Engineer: The target is a Cupin 2 conserved barrel domain protein from Actinomycetes: MLIVAKEADLRIGTGRTVRFEGEGYGSGISYFHVENEPGQGPDAHVHPYSETWVVLAGTAHMRTADGETLAHAGDVVVVGPDTAHAFRAAGTETLRMMCIHASPRIQQEFLADDESERLAVAF

The starting design is a 93-residue minibinder: GIEDYAEALERAREVAAELARLARTSASRRRGVRAFIEEARASFEGGLPFELDYVYQALNEASPEFVRLLDELEALLKFLGAERYREIVEILR

Co-folded model of the target and the binder:
């Protein structure tokens, strides 16, 4: 089986975000491809599966319950299941990154603000 | 024109009310609406670009209807300007 999905069909809304859910294609993964400007990124959340980030351009400042790091173009970062995490585009360049979910469907649960602060994953 | 502004304001109220209704039963959509409100505030009060990409990234389901309404509301708020955005985002809350 070979399936080709075009980026234009995966882009959501009028923005730059690509969303792929493998369930519709027989793939075991899903992903966002994101383009975030400096200072932008999600609030802290968890997944019931691992997530792998592949930085394609720029720098990601990542905070997780298990550690904090900067990731640069070419770097790969993995967070395990149920590990709270958030990131922000750092520096002066647009962050371009693959956010790969080890699941054919995207499942996200966002933390309450007090929990995010307690775990040191809030930005 | 004045008619275009009045029509856009009324449409923005309708779109905001529909987004609020659609988010009432979905935690993912409520998170998206909260992110939208923060983007509007950052843009109109902070002078930052008004961008929806991380609103989209917060959604567990990218329902075409919900996404279309978000896009429409962004366009309407950009047209209406800083004078009206607070009124409209209060409908979302």

Where does it sit?

Analyst: Binder helix 3 lies against target T17, V34 and their neighbours. Helix 4 meets the target loop at T14, while helix 2 reaches target D43 and F110. All structures and outcomes here are computed, with nothing measured in a lab. Each trial is compared with the parent, the best design so far.

Engineer: What does Q57K/D71S do, in helices 3 and 4?

Analyst: Predicted affinity falls sharply. In the parent, binder Q57 hydrogen-bonds to target T17 and rests against target F32 and V34, while binder D71 bonds to the target T14 backbone. The variant cannot be placed reliably. Burying lysine's charge may be costly, but neither change is isolated.

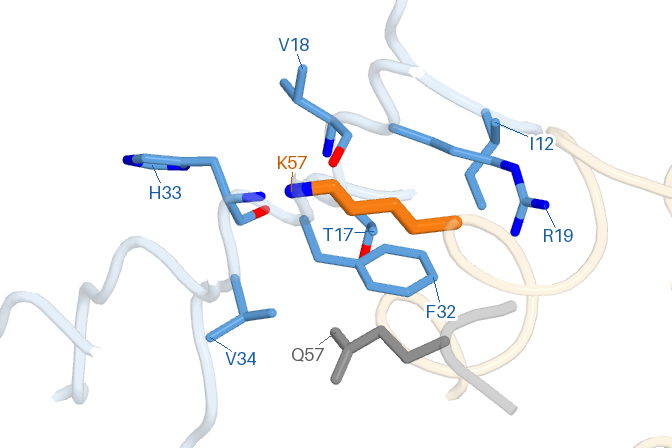
Q57K laid onto the parent's pose near target T17, F32 and V34, with the old side chain gray, the new one orange and target residues blue. Dashes in these pictures mark polar contacts in a single prediction; only those that persist from model to model count as bonds in the text.

Engineer: And Y54H/N60R, in helix 3 and the following loop?

Analyst: The pair is expected to hurt. Binder Y54 only grazes target G41, whereas binder N60 hydrogen-bonds to target Q108 and R19. Arginine might be too long there, but the variant's pose is uncertain and either change could be responsible.

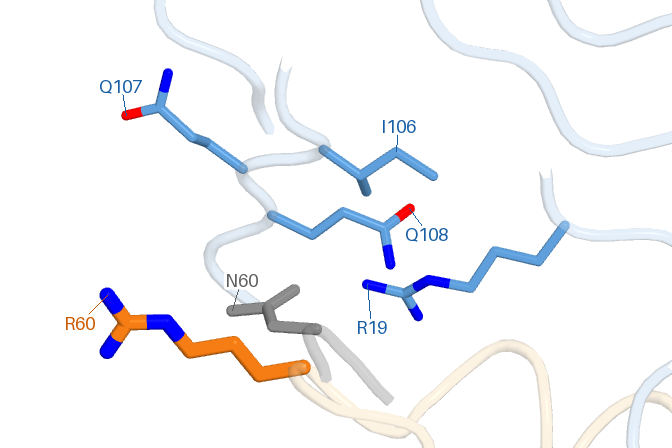
N60R near target R19 and Q108.

Engineer: What about E39I/D53T, in helices 2 and 3?

Analyst: Predicted affinity holds about level, so the parent stays. Binder position 39 skims target Q40 either way. Binder T53 gives up aspartate's side-chain bonds to target R16 and T17, but bonds to target Q40 and touches target E35. Binder R34 also gains a salt bridge to target D43, so gains may offset losses.

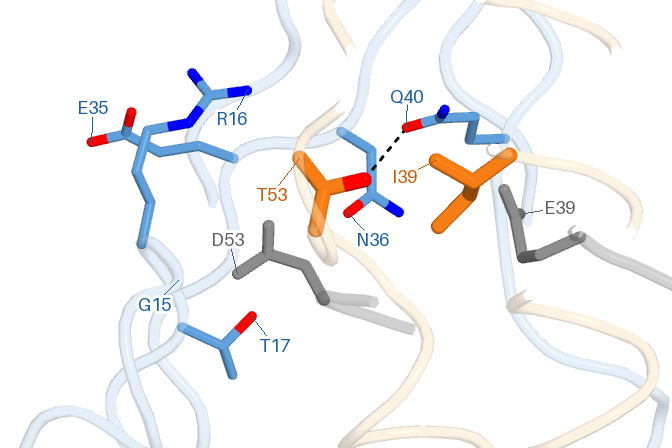
E39I/D53T near target R16, T17, E35 and Q40.

Engineer: How does E39V fare?

Analyst: The modelled interface is about as good as before, and the change is dropped. Valine has no steady target contact, but glutamate only brushes target Q40, so there is probably little to lose.

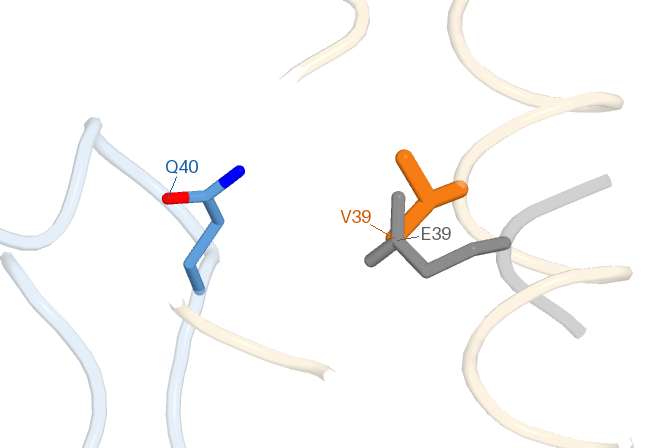
E39V beside target Q40.

Engineer: What follows from E51T/A58N, in a loop and helix 3?

Analyst: The modelled interaction gets stronger, making this the parent. Binder T51 loses glutamate's salt bridge to target R16. Binder N58 trades alanine's contact with target F110 for packing against target P42 and a hydrogen bond to the target D43 backbone. Binder R34 also pairs with target D43. An amide plausibly suits that exposed backbone, though the credit cannot be divided between the changes.

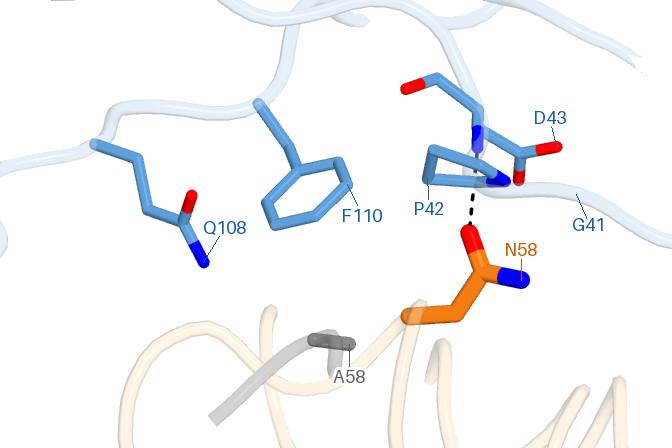
A58N near target P42, D43 and F110.

Engineer: And E39R?

Analyst: Predicted affinity hardly moves, and the parent stands. Arginine lies more fully against target Q40, but that contact appears to add little.

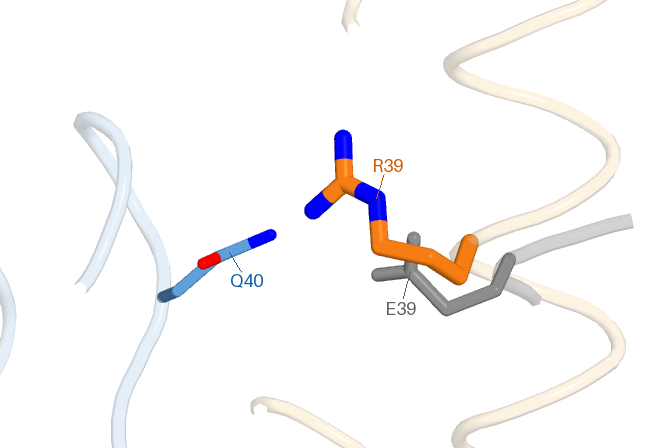
E39R beside target Q40.

Engineer: What does D71L do?

Analyst: The modelled interface deteriorates. Binder D71 fits against target G13 and T14, hydrogen-bonding to the latter's backbone. Leucine touches target I12 instead, and binder Y56 also loses its bond to target T14. Hydrophobic contact seems a poor substitute for these polar links.

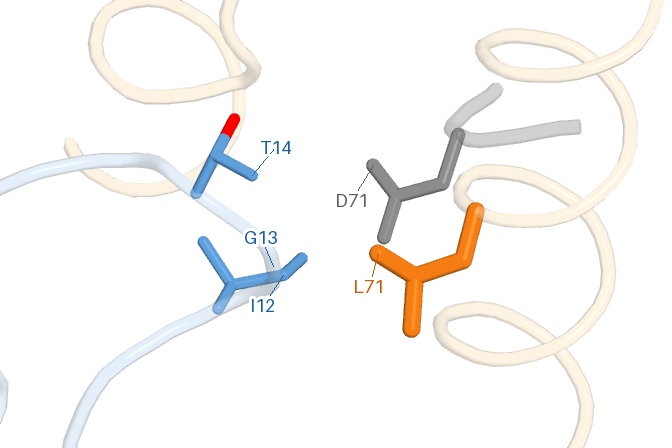
D71L near target I12, G13 and T14.

Engineer: How about R31L, in helix 2?

Analyst: That is expected to hurt. Both side chains contact target F110. Elsewhere, binder N58 loses its packing against target P42, while binder Y54 gains a bond to target D43. Arginine's charge may suit the nearby acidic target D43, though the contacts do not settle this.

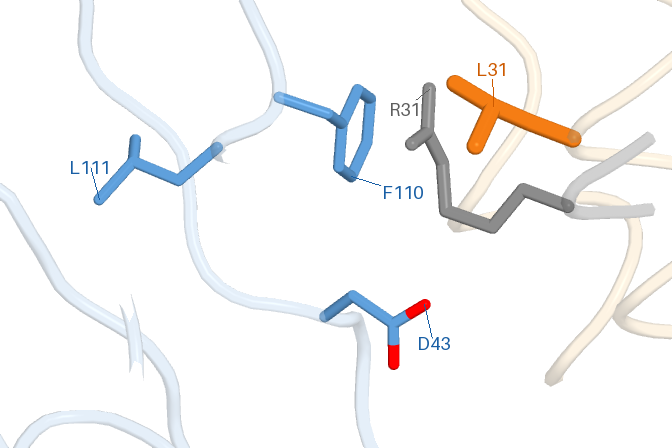
R31L near target D43, F110 and L111.

Engineer: And Y56M, in helix 3?

Analyst: Predicted affinity falls. Methionine preserves the contact with target I12 but loses tyrosine's hydrogen bond to the target T14 backbone. A new bond from binder E74 to target T14 apparently fails to compensate.

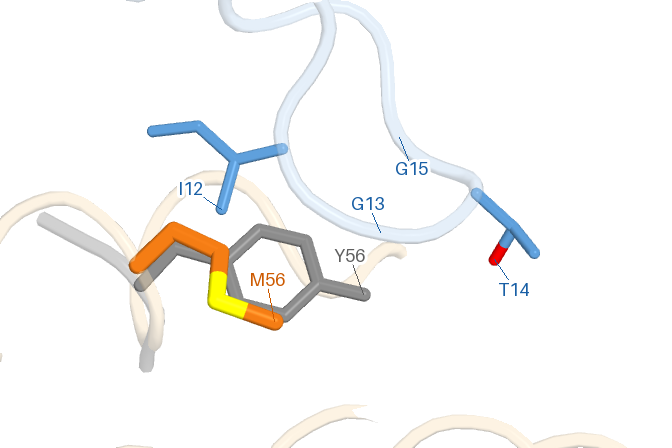
Y56M near target I12 and T14.

Engineer: What does E39V do in the current parent?

Analyst: Here the modelled interface improves, and the change is carried forward. Valine still only skims target Q40, but other contacts appear: binder R31 with target D43, binder P49 with target E37, and binder E74 with target T14. Binder V67 loses target I12. Since this change is neutral in the starting design, its benefit is probably indirect and dependent on the surrounding sequence.

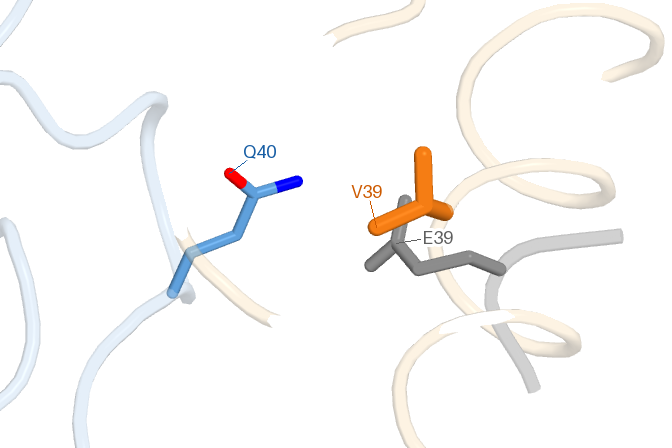
E39V beside target Q40.

Engineer: What about E74D, in helix 4?

Analyst: The modelled interaction gets weaker. Binder E74 hydrogen-bonds to target T14, which aspartate scarcely reaches. The charge is the same, so the shorter side chain is the likely cause.

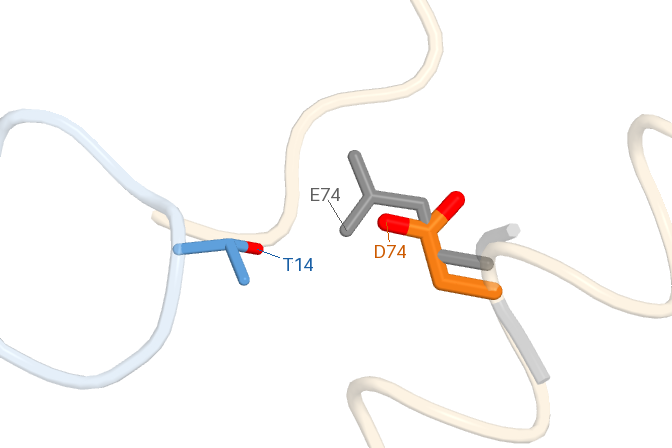
E74D beside target T14.

Engineer: How does Y54L fare?

Analyst: It is expected to hurt. Binder Y54 now lies against target Q40 and G41, and leucine keeps only the latter contact. Binder N58 also loses a bond to the target G41 backbone. A wholly nonpolar side chain may be a poor match for this polar loop.

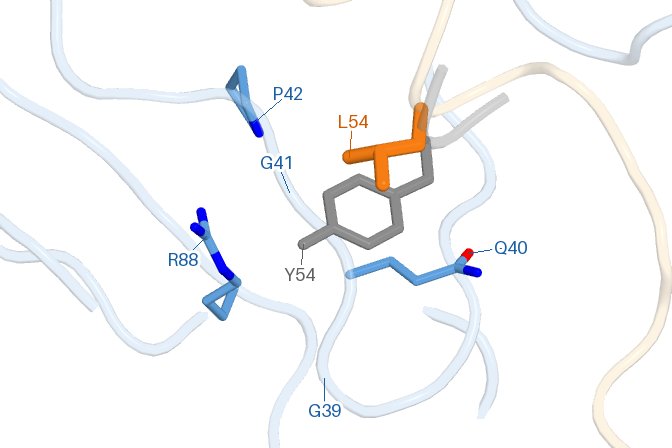
Y54L near target Q40, G41 and P42.

Engineer: And Y56F?

Analyst: Predicted affinity falls. Phenylalanine retains the ring's packing against target I12 and G13 but loses the hydrogen bonds to target T14. Together with the methionine trial, this suggests that the tyrosine hydroxyl matters.

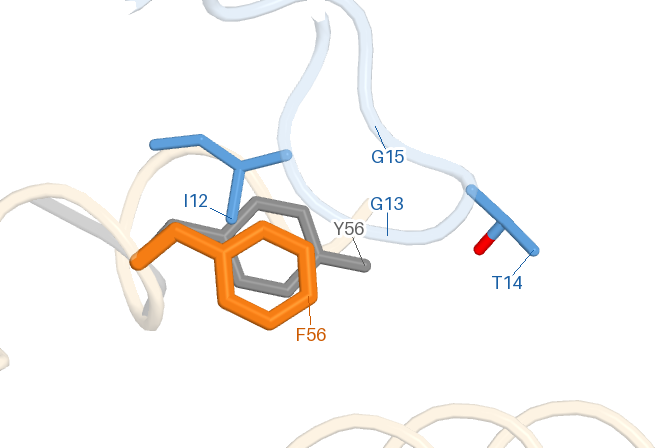
Y56F near target I12, G13 and T14.

Engineer: What happens with D53N?

Analyst: The modelled interface deteriorates. Binder D53 hydrogen-bonds to the backbone of target R16 and T17 and to the latter's side chain. Asparagine keeps the target R16 bond and adds one to the target E35 backbone, but holds target T17 only through its own backbone. Binder Y56 and N58 also lose contacts. Replacing an acceptor oxygen with a donor group may disturb this network, although the neutral E39I/D53T trial suggests aspartate is not always essential.

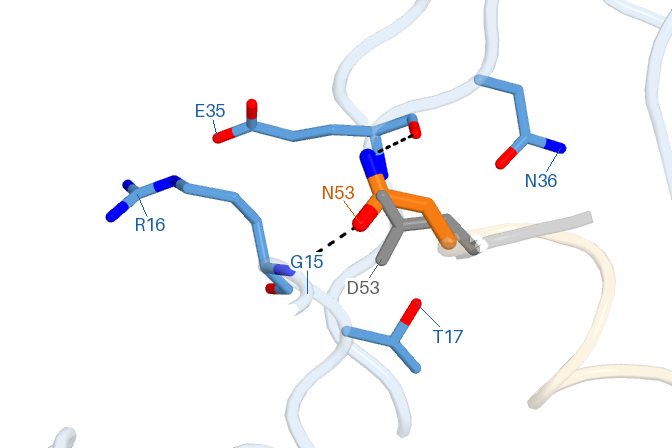
D53N near target R16, T17 and E35.

Engineer: How about Y54S?

Analyst: Predicted affinity rises, and this becomes the parent. Serine stays against target Q40 and hydrogen-bonds to the target G41 backbone, while binder T51 gains bonds to target Q40. A small polar side chain may let the binder settle closer to this loop.

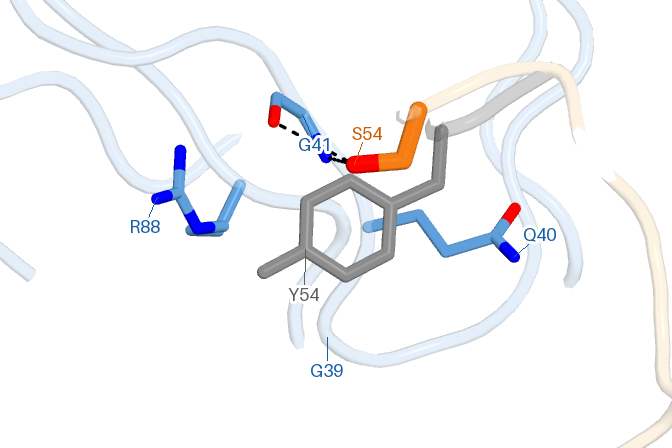
Y54S near target Q40 and G41.

Engineer: And S54N?

Analyst: The modelled interaction gets weaker, so serine stays. Asparagine makes the same contacts with target Q40 and G41, but its neighbours suffer: binder T51 loses its backbone bond to target Q40, binder P49 leaves target E37, and binder Y56 leaves target G15. Polarity alone seems insufficient, and the extra bulk may shift the fit.

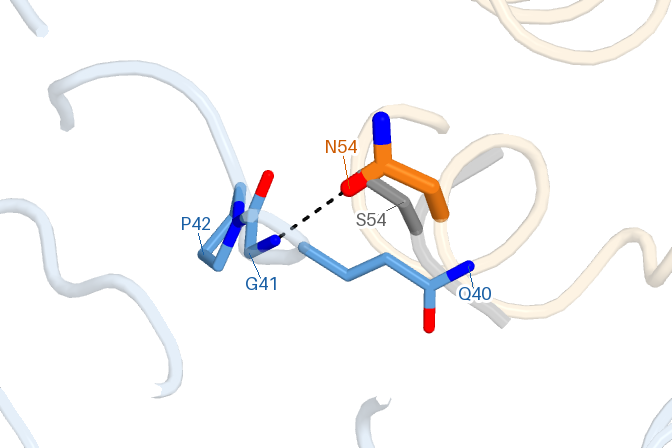
S54N near target Q40, G41 and P42.

Engineer: Which design comes out best overall?

Analyst: The one carrying E39V/E51T/Y54S/A58N, whose predicted affinity is far above that of the start: GIEDYAEALERAREVAAELARLARTSASRRRGVRAFIEVARASFEGGLPFTLDSVYQNLNEASPEFVRLLDELEALLKFLGAERYREIVEILR

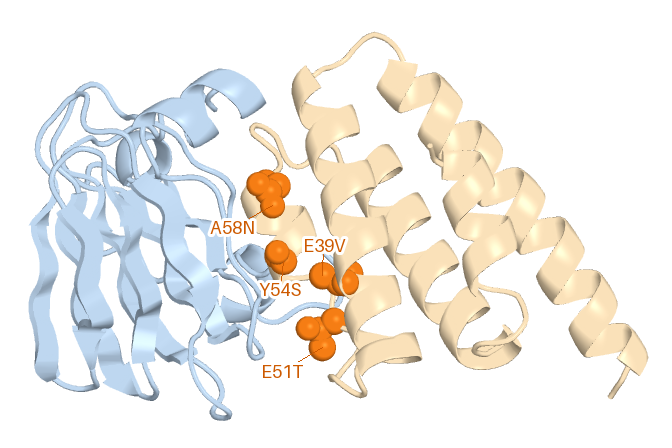
The final complex, with the target pale blue, the binder pale orange and the E39V/E51T/Y54S/A58N side chains as orange spheres.

Engineer: What does this target want from a binder?

Analyst: The predictions favor polar side chains sized to hydrogen-bond with its loops, often to their backbone. Along target I12 to T17, that means binder D53 and D71 as acceptors, Y56 with both ring and hydroxyl, and E74 for its reach. Along target Q40 to D43, they favor a small serine at binder position 54, with binder T51 and N58 supported as a pair.

Binder R31 is preferred over leucine near target F110, and binder R34 forms salt bridges with target D43 and D113. Binder Q57 and N60 look worth keeping, though neither is changed alone. Valine at binder position 39 is favored only in context.

The predictions argue against nonpolar replacements for the hydrogen-bonding residues at binder positions 56 and 71, against leucine or asparagine at 54, and, more tentatively, against long positive side chains at 57 and 60. Even conservative changes such as D53N, Y56F and E74D are expected to hurt.